# Fitting an antibody to a RelE/ParE family toxin

How can one binder suit both charged and greasy surfaces? The target, a bacterial type II toxin-antitoxin system RelE/ParE family toxin, presents an arginine-rich loop alongside a helical surface bearing isoleucine, methionine and polar side chains. Covering such a site displaces water, which benefits hydrocarbon but is costly for charges left without partners.

Target sequence: MIRSYRDRQARRIAERRRVRKFPEDIQIRAQIKLMILNNAKSLEDLRKPPGNRLEALTGDRTGQHSIRINDQWRICFVWSGEDAYDVEIVDYH

Starting antibody Fv: VH: QVQLQQWGAGLLKPSETLSLTCAVYGGSFSEYMWSWIRQPPGKGLEWIGEILDRGPTNYNPSLKSRVTMSVDTSKNQFSLKVSSVTAADTAVYFCARLGGMWTSEPVWGKGTTVTVSS VL: QSVLTQPPSASGTPGQRVSISCSGSSSNIGDHRVWWYQQLPGTAPKLLIFYNNQRPSGVPDRFSGSKSGTSASLAISGLRSEDEADYYCAAWDNSLNAGVFGTGTKVTVL

Modelled complex:
């Protein structure tokens, strides 16, 4: 379950509210991915659907994971227990 | 093009369980919100609920105690059950892809008439 | 009590402009986008307007939508006999965690 957001934009999309900063199609897809993240009980649950492309991150984001919104945009988060923390929508151009 | 086909029993007695199924053809099933909507004779549309495969199930609060939705991902189907029906549950029931009230391209089934009688 | 309130009816003669209001609250129209559906007798609803004021491909430009505060409006200009139908607004409501439809408006072409 999602317990915290790193940015307001991710929280607003989870609440089904428009974020003018992001492309419209991205917001629709991000909303779906956030719902999947909130429903997951483990990291393994996030390997499906396979389009999530669950990934452990490195470098400045070590300790985080991501699932893909599309080829460019991702949802990044810290996983602990059954919960996701510091959830953020990130442009990975 | 995505198409929805729906079926289920159309005539029920009070206290029975309404069961409807909707099959999704010509498109992806995963990563879309699937919805049920009903319309009593001569009345307006009532949103019943939505389900996301591997995601939440959300119900209209006024119906939540009697409604169950489910998915069968292997068949690209989603279903609605309404328990303990009364004459107030008489309606046309639609399955739809409404995308959590966010899509620009909704898809609706043709509707299934359900009558609850004695 | 209905969450999105519409007038029960509206009417006009061919060529006239008809407007349909949809009154909501901060938990629905105030924070969320508005959809408008047309429903012909015996059919499933057809999308006319999404995102407050945008038309899907194939919807004539005589249909237009607007949103102000917690209210929305659908306008039909150049009214035609085929516009005789029921019209519903729709939105998400965060307070209910549910989709909501308006009470519906029957448009009659005189």
């Amino acid at each position: 379950m999602i317990r915290s957001y790193r940015d307001r934009q991710a929280r607003r999309i989870a609440e089904r509210r428009r974020v003018r900063k992001f492309p419209e199609d991205i917001q629709i897809r991000a909303q779906i991915k956030l719902m999947i993240l909130n429903n997951a009980k483990s990291l393994e649950d996030l390997r499906k659907p396979p389009g999530n492309r669950l990934e452990a991150l490195t470098g400045d984001r070590t300790g985080q994971h991501s699932i893909r919104i599309n080829d460019q945009w991702r949802i990044c988060f810290v996983w602990s227990g059954e919960d996701a923390y510091d959830v953020e929508i990130v442009d990975y151009h | 093009q995505v198409q929805l086909q729906q079926w289920g029993a159309g005539l029920l007695k009070p206290s029975e369980t309404l069961s409807l199924t909707c099959a999704v053809y010509g498109g992806s099933f995963s990563e879309y919100m699937w919805s049920w909507i009903r319309q009593p004779p001569g009345k307006g549309l009532e949103w019943i609920g939505e389900i996301l495969d591997r995601g939440p199930t959300n119900y209209n609060p006024s119906l939540k105690s009697r409604v169950t939705m489910s998915v069968d991902t292997s068949k690209n189907q989603f279903s609605l059950k309404v328990s303990s029906v009364t004459a107030a549950d008489t309606a046309v029931y639609f399955c739809a892809r409404l995308g959590g009230m966010w899509t620009s391209e909704p898809v609706w089934g043709k509707g299934t008439t359900v009558t609850v009688s004695s | 009590q209905s969450v999105l309130t519409q007038p029960p009816s509206a009417s006009g003669t061919p060529g006239q402009r008809v407007s349909i209001s949809c009154s909501g609250s901060s938990s629905n129209i105030g924070d969320h986008r508005v959809w408008w559906y047309q429903q012909l007798p015996g059919t499933a609803p057809k999308l006319l307007i999404f995102y407050n004021n945008q038309r899907p491909s194939g919807v004539p430009d005589r249909f237009s939508g607007s949103k102000s505060g917690t209210s929305a409006s659908l306008a039909i200009s150049g009214l035609r006999s085929e516009d005789e139908a029921d019209y519903y607004c729709a939105a998400w409501d965060n307070s209910l965690n549910a989709g909501v439809f308006g009470t519906g408006t029957k448009v009659t072409v005189l």

The prefixes H: and L: mark the binder's heavy and light chains, and unprefixed residues belong to the target. Numbering is sequential along each chain. All structures and outcomes here are computational predictions rather than measurements. Each trial is compared with the baseline, the best design so far.

## Trial 1. H:proline 56 to isoleucine

Problem: Does isoleucine here weaken the predicted interaction with the target?

Solution: No, the modelled interaction tightens greatly, and this variant becomes the baseline. In CDR-H2, H:Pro56 rests against Met35, whereas H:Ile56 lies against Ile36 and Asn39. The branched hydrocarbon probably fits this helical surface well enough to outweigh a lost hydrogen bond from the H:Gly55 backbone to Asn39.

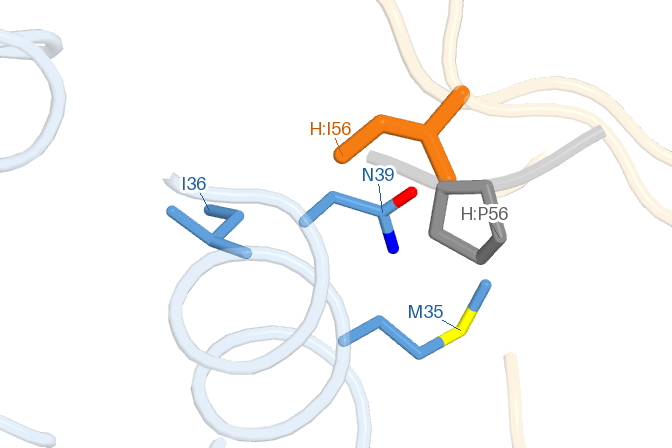
H:proline 56 (gray) to isoleucine (orange), with target residues Met35, Ile36 and Asn39 in blue. These views use one predicted model apiece and draw its polar contacts as dashes; a bond that most other predictions lack is treated as absent in the text.

## Trial 2. L:aspartate 31 to tryptophan

Problem: Is complex formation favoured or disfavoured by tryptophan at this CDR-L1 position?

Solution: Strongly disfavoured in the prediction, so the baseline stands. L:Asp31 only grazes Arg17. Tryptophan settles against that arginine while L:His32 loses contact with it, and H:Ser104 gains hydrogen bonds to Glu24. The large ring may crowd its neighbours, but the contacts do not explain so large a loss.

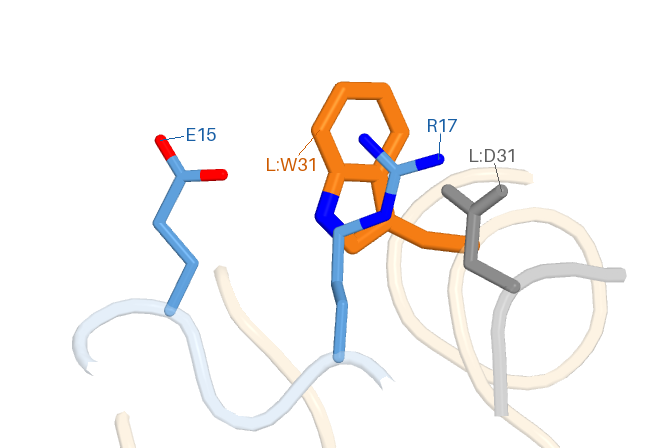
L:aspartate 31 to tryptophan, with Glu15 and Arg17.

## Trial 3. H:arginine 54 to asparagine and H:threonine 103 to leucine

Problem: Could these substitutions give the binder a tighter hold?

Solution: No, the predicted hold stays similar, and neither is kept. In CDR-H2, H:Arg54 contacts Ile36 and Lys48 and hydrogen-bonds to the backbones of Asp45 and Lys48; asparagine merely brushes Ile36. The salt bridge from H:Glu31 to Lys33 also disappears. In CDR-H3, H:Leu103 reaches Ile28, where threonine has no steady partner, perhaps offsetting those losses.

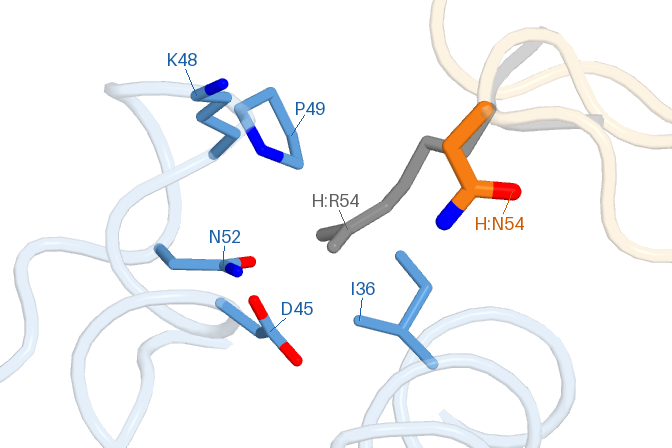
H:arginine 54 to asparagine, with Ile36, Asp45 and Lys48.

## Trial 4. H:isoleucine 56 to tryptophan

Problem: Does tryptophan here strengthen or weaken the complex?

Solution: It weakens the modelled complex greatly, so isoleucine stays. H:Trp56 keeps the contact with Asn39 but gives up Ile36. A broad, flat ring apparently cannot fit where the compact side chain does, however hydrophobic it is.

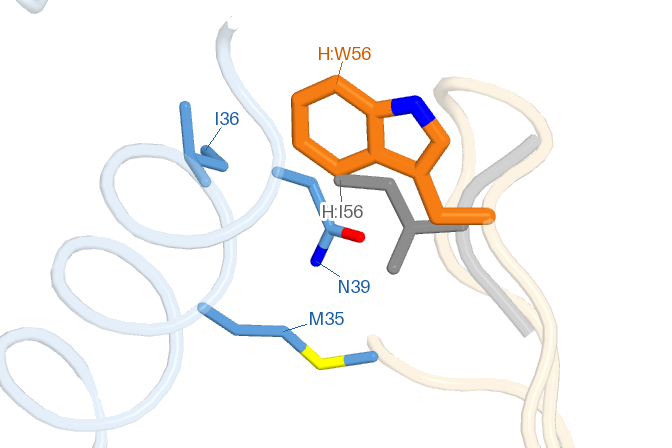
H:isoleucine 56 to tryptophan, with Met35, Ile36 and Asn39.

## Trial 5. H:glutamate 50 to aspartate

Problem: Does shortening this CDR-H2 acid weaken the interaction?

Solution: Yes, the predicted interaction is far weaker, and glutamate stays. Both acids form a salt bridge with Arg16, but with aspartate the binder shifts on the target. Aspartate is one methylene shorter, so preserving the bridge may pull the rest of the interface out of register.

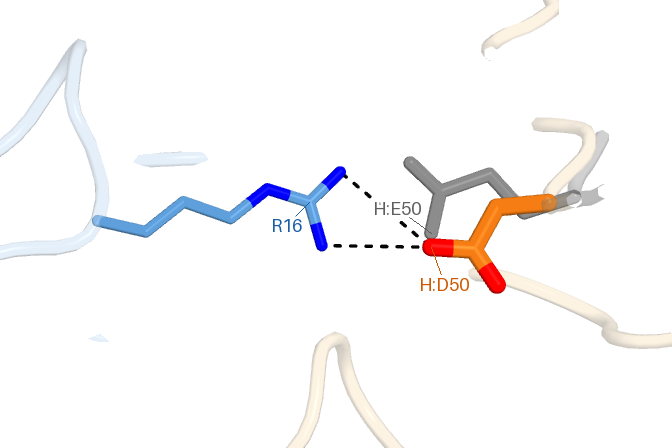
H:glutamate 50 to aspartate, with Arg16.

## Trial 6. H:glycine 100 to lysine

Problem: Does lysine in CDR-H3 favour or disfavour complex formation?

Solution: Formation is predicted to be strongly disfavoured, and glycine remains. The H:Gly100 backbone hydrogen-bonds to Arg16. The lysine variant cannot be placed reliably on the target, so its contacts are unknown. A long, positive side chain could plausibly both crowd and repel Arg16.

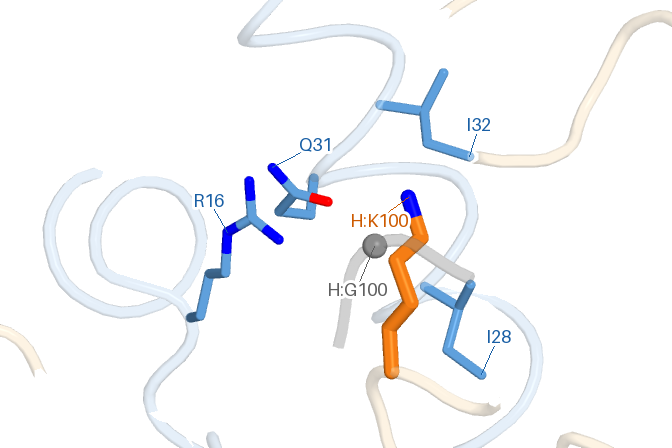
H:glycine 100 to lysine, laid onto the earlier design's pose, with Arg16, Ile28, Gln31 and Ile32.

## Trial 7. H:leucine 52 to tyrosine

Problem: Could tyrosine at this CDR-H2 position tighten the hold?

Solution: No, the computed hold is much looser, and leucine stays. Either side chain lies against Ile32 and Ile36. With tyrosine, H:Met33 gains contact with Ile32, but H:Glu31 loses its salt bridge to Lys33 and its contact with Pro49. The larger ring may disturb neighbouring CDR-H1.

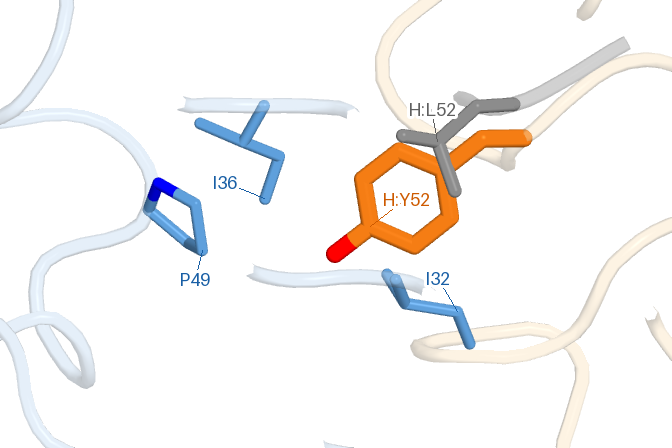
H:leucine 52 to tyrosine, with Ile32, Ile36 and Pro49.

## Trial 8. H:isoleucine 56 to asparagine

Problem: Does asparagine here strengthen or weaken the complex?

Solution: It weakens the predicted complex sharply, leaving the baseline unchanged. Isoleucine's packing against Ile36 and Asn39 gives way to glancing contact with Met35 and Asn39. Asparagine is similar in size but polar, so this result and the tryptophan one suggest that both shape and hydrophobicity matter.

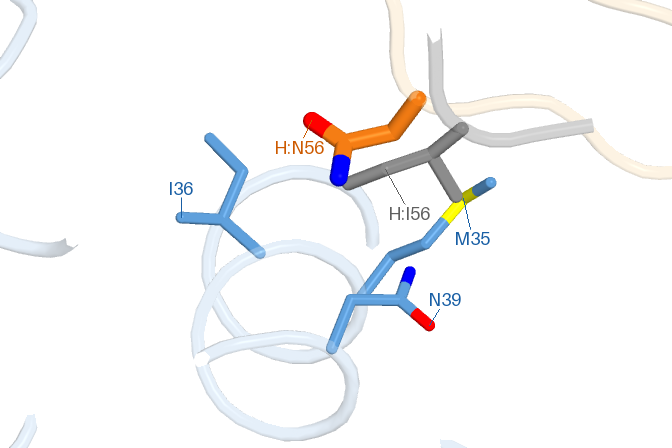
H:isoleucine 56 to asparagine, with Met35, Ile36 and Asn39.

## Trial 9. L:arginine 33 to aspartate

Problem: Does reversing this CDR-L1 charge weaken the interaction?

Solution: No, the predicted interaction tightens, and aspartate joins the baseline. L:Arg33 forms a salt bridge with Glu24 but sits against the like charge of Arg18. L:Asp33 bridges to Arg18 instead, while Glu24 gains hydrogen bonds from H:Thr103 and H:Ser104. The benefit probably comes from turning repulsion into attraction without leaving Glu24 unpartnered.

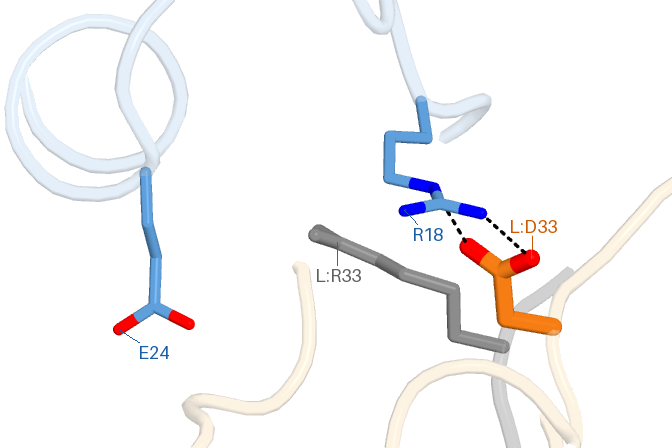
L:arginine 33 to aspartate, with Arg18 and Glu24.

## Trial 10. H:glutamate 50 to proline

Problem: Is complex formation favoured or disfavoured by proline here?

Solution: Disfavoured in the model, so glutamate is retained. Proline makes no lasting target contact, and Arg16 loses both the salt bridge and its hydrogen bond to H:Gly100. H:Met101 leaves Arg16 and Gln27, while H:Trp102 meets Gln27 and Gln31. Glutamate seems to position Arg16 for its other partners.

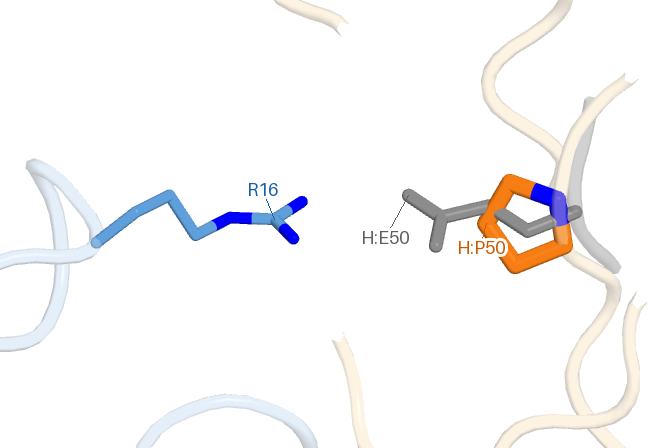
H:glutamate 50 to proline, with Arg16.

## Trial 11. H:arginine 54 to isoleucine and H:tryptophan 102 to phenylalanine

Problem: Could this pair give the binder a tighter hold?

Solution: Yes, a tighter hold is predicted, and both enter the baseline. H:Ile54 keeps contact with Ile36 and trades arginine's hydrogen bonds to the Asp45 and Lys48 backbones for packing against Pro49. In CDR-H3, H:Trp102 has no steady contact in the outgoing baseline, whereas phenylalanine meets Arg18, Gln27 and Ile28. Among other adjustments, H:Met33 replaces H:Met101 against Arg16. Better nonpolar fit may help at either position, but neither substitution can be credited alone.

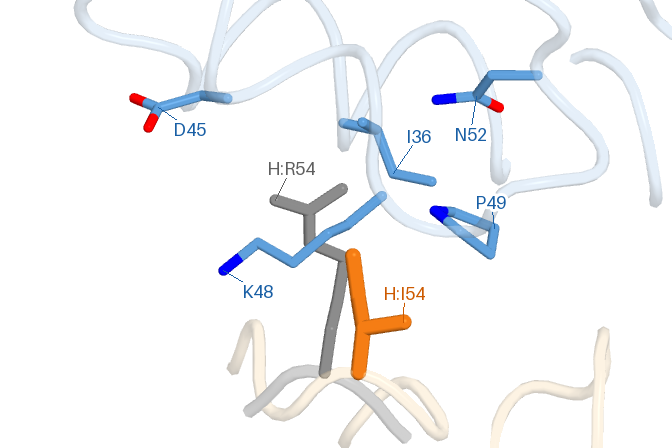
H:arginine 54 to isoleucine, with Ile36, Asp45, Lys48 and Pro49.

## Trial 12. H:glycine 100 to tryptophan and H:serine 104 to tyrosine

Problem: Do these CDR-H3 aromatics strengthen or weaken the complex?

Solution: They weaken the computed complex, and both are dropped. H:Trp100 only skims Arg16, losing glycine's backbone hydrogen bond. H:Tyr104 contacts Ile28 but forfeits serine's hydrogen bonds to Glu24. H:Met101 gains packing, while H:Phe102 leaves Arg18 and Gln27. The added bulk seems a poor exchange for hydrogen bonds, though each substitution's share is unknown.

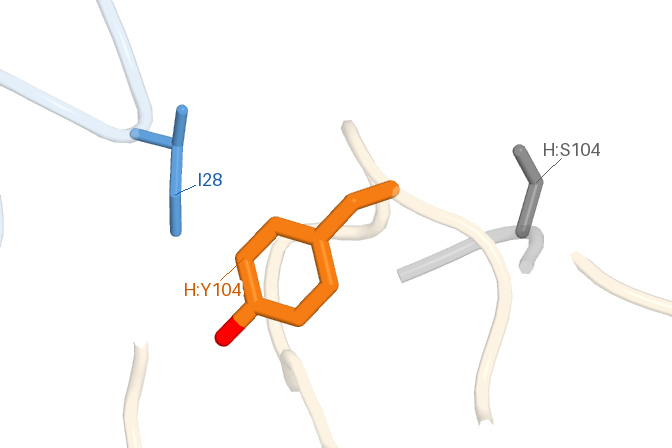
H:serine 104 to tyrosine, with Ile28 and the old binder laid onto the new pose.

## Trial 13. H:asparagine 58 to isoleucine

Problem: Does isoleucine at this CDR-H2 position weaken the interaction?

Solution: No, the predicted interaction is essentially unaffected, and the baseline stands. H:Asn58 lightly touches Arg16, whereas isoleucine joins H:Ile56 against Met35. Meanwhile H:Met33 leaves Arg16, L:His32 leaves Arg17, and light-chain hydrogen bonds to the target backbone rearrange. Gains and losses may simply cancel.

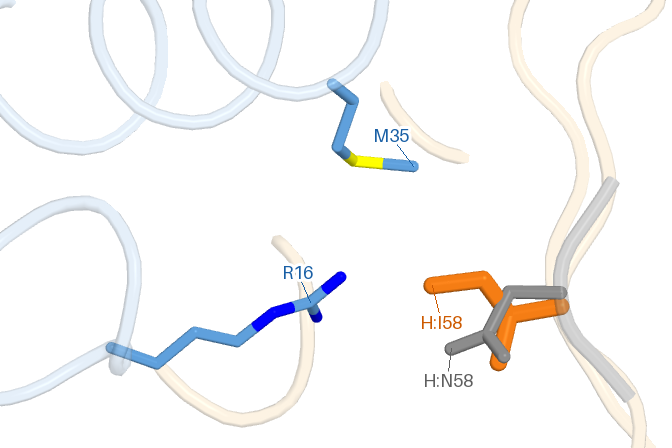
H:asparagine 58 to isoleucine, with Arg16 and Met35.

## Trial 14. H:tyrosine 32 to threonine and L:aspartate 31 to asparagine

Problem: Is complex formation favoured or disfavoured by this pair?

Solution: Neither; predicted formation is about the same, and the pair is not kept. In CDR-H1, tyrosine and threonine both just graze Ile32. L:Asn31 keeps aspartate's contact with Arg17 and adds hydrogen bonds to it, while H:Ile56 picks up Met35. The new bonds may do little more than replace bonds to water.

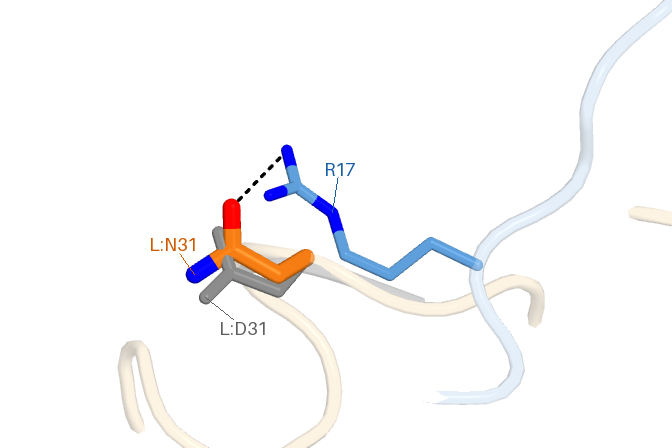
L:aspartate 31 to asparagine, with Arg17.

## Trial 15. L:asparagine 94 to leucine

Problem: Could leucine in CDR-L3 tighten the hold?

Solution: No, the modelled hold stays similar, so asparagine remains. Both side chains rest against Glu15, and other contacts are unchanged. This contact appears to depend little on polarity.

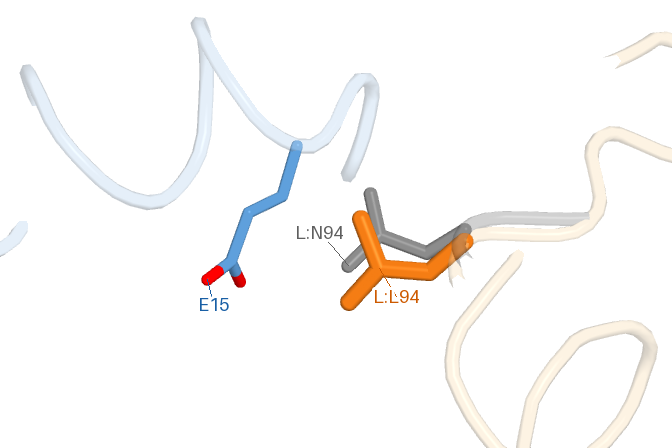
L:asparagine 94 to leucine, with Glu15.

## Trial 16. H:isoleucine 56 to leucine and L:aspartate 31 to alanine

Problem: Do these substitutions strengthen or weaken the complex?

Solution: They do neither in the prediction, and the baseline stands. H:Leu56 keeps Asn39 and exchanges Ile36 for Met35, while H:Leu52 takes up Ile36. L:Ala31 retains little of aspartate's contact with Arg17, and nearby hydrogen bonds rearrange. Unless opposing effects cancel, another branched hydrocarbon serves at H:56 and the charge at L:31 is dispensable.

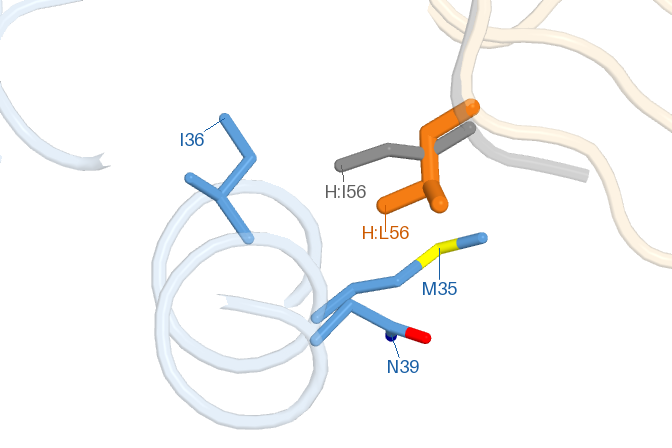
H:isoleucine 56 to leucine, with Met35, Ile36 and Asn39.

## Trial 17. L:tyrosine 51 to histidine and L:tryptophan 92 to glutamate

Problem: Does replacing these aromatics weaken the interaction?

Solution: Yes, the predicted interaction weakens, and neither substitution is kept. In CDR-L2, histidine retains contact with Arg18 but loses tyrosine's packing and hydrogen bond with Glu24. In CDR-L3, glutamate lies against Arg16 as tryptophan does and adds a salt bridge, yet Arg16 loses H:Met33 and its hydrogen bond to H:Gly100. The extra charge pair apparently cannot repay these losses, though either substitution could be responsible.

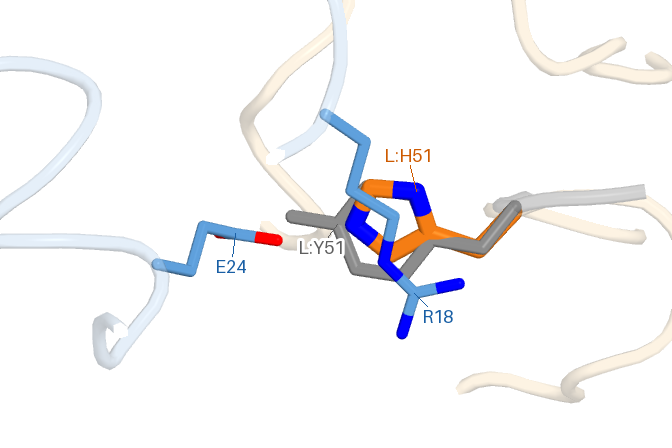
L:tyrosine 51 to histidine, with Arg18 and Glu24.

## The best design

The best design of the series combines H:proline 56 to isoleucine, L:arginine 33 to aspartate, H:arginine 54 to isoleucine and H:tryptophan 102 to phenylalanine. Its interface is modelled with confidence, and its predicted binding is far better than that of the starting design.

Final sequence: VH: QVQLQQWGAGLLKPSETLSLTCAVYGGSFSEYMWSWIRQPPGKGLEWIGEILDIGITNYNPSLKSRVTMSVDTSKNQFSLKVSSVTAADTAVYFCARLGGMFTSEPVWGKGTTVTVSS VL: QSVLTQPPSASGTPGQRVSISCSGSSSNIGDHDVWWYQQLPGTAPKLLIFYNNQRPSGVPDRFSGSKSGTSASLAISGLRSEDEADYYCAAWDNSLNAGVFGTGTKVTVL

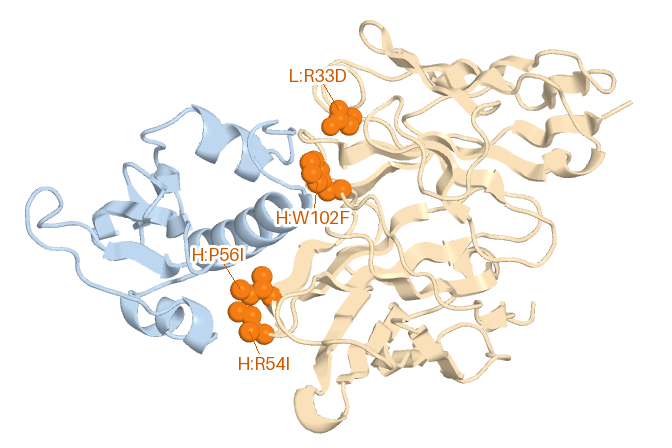
The final complex, with the target pale blue, the binder pale orange and side chains that differ from the start as orange spheres.

## What this target wants from a binder

At the arginine-rich loop, the predictions favour precisely placed acids. Arg16 is best served by the reach of glutamate at H:50 and the backbone of glycine at H:100, with H:Met33 and L:Trp92 packed against it. Arg18 favours aspartate over arginine at L:33, while Glu24 takes hydrogen bonds from H:Thr103, H:Ser104 and L:Tyr51.

Along the helical surface, they favour medium-sized, branched hydrocarbons: leucine at H:52 against Ile32 and Met35, and isoleucine, or probably leucine, at H:56 beside Asn39. H:Ile54 against Ile36 and Pro49 and H:Phe102 against Arg18, Gln27 and Ile28 are favoured as a pair. Positions H:32, H:58 and L:94 appear more forgiving, as does L:31 when its side chain stays small.

The predictions argue against large rings at H:52, H:56 and L:31, asparagine at H:56, shortening or removing the acid at H:50, and positive charge beside the target's arginines. They also discourage trading established hydrogen bonds to Arg16 and Glu24 for extra bulk or another salt bridge.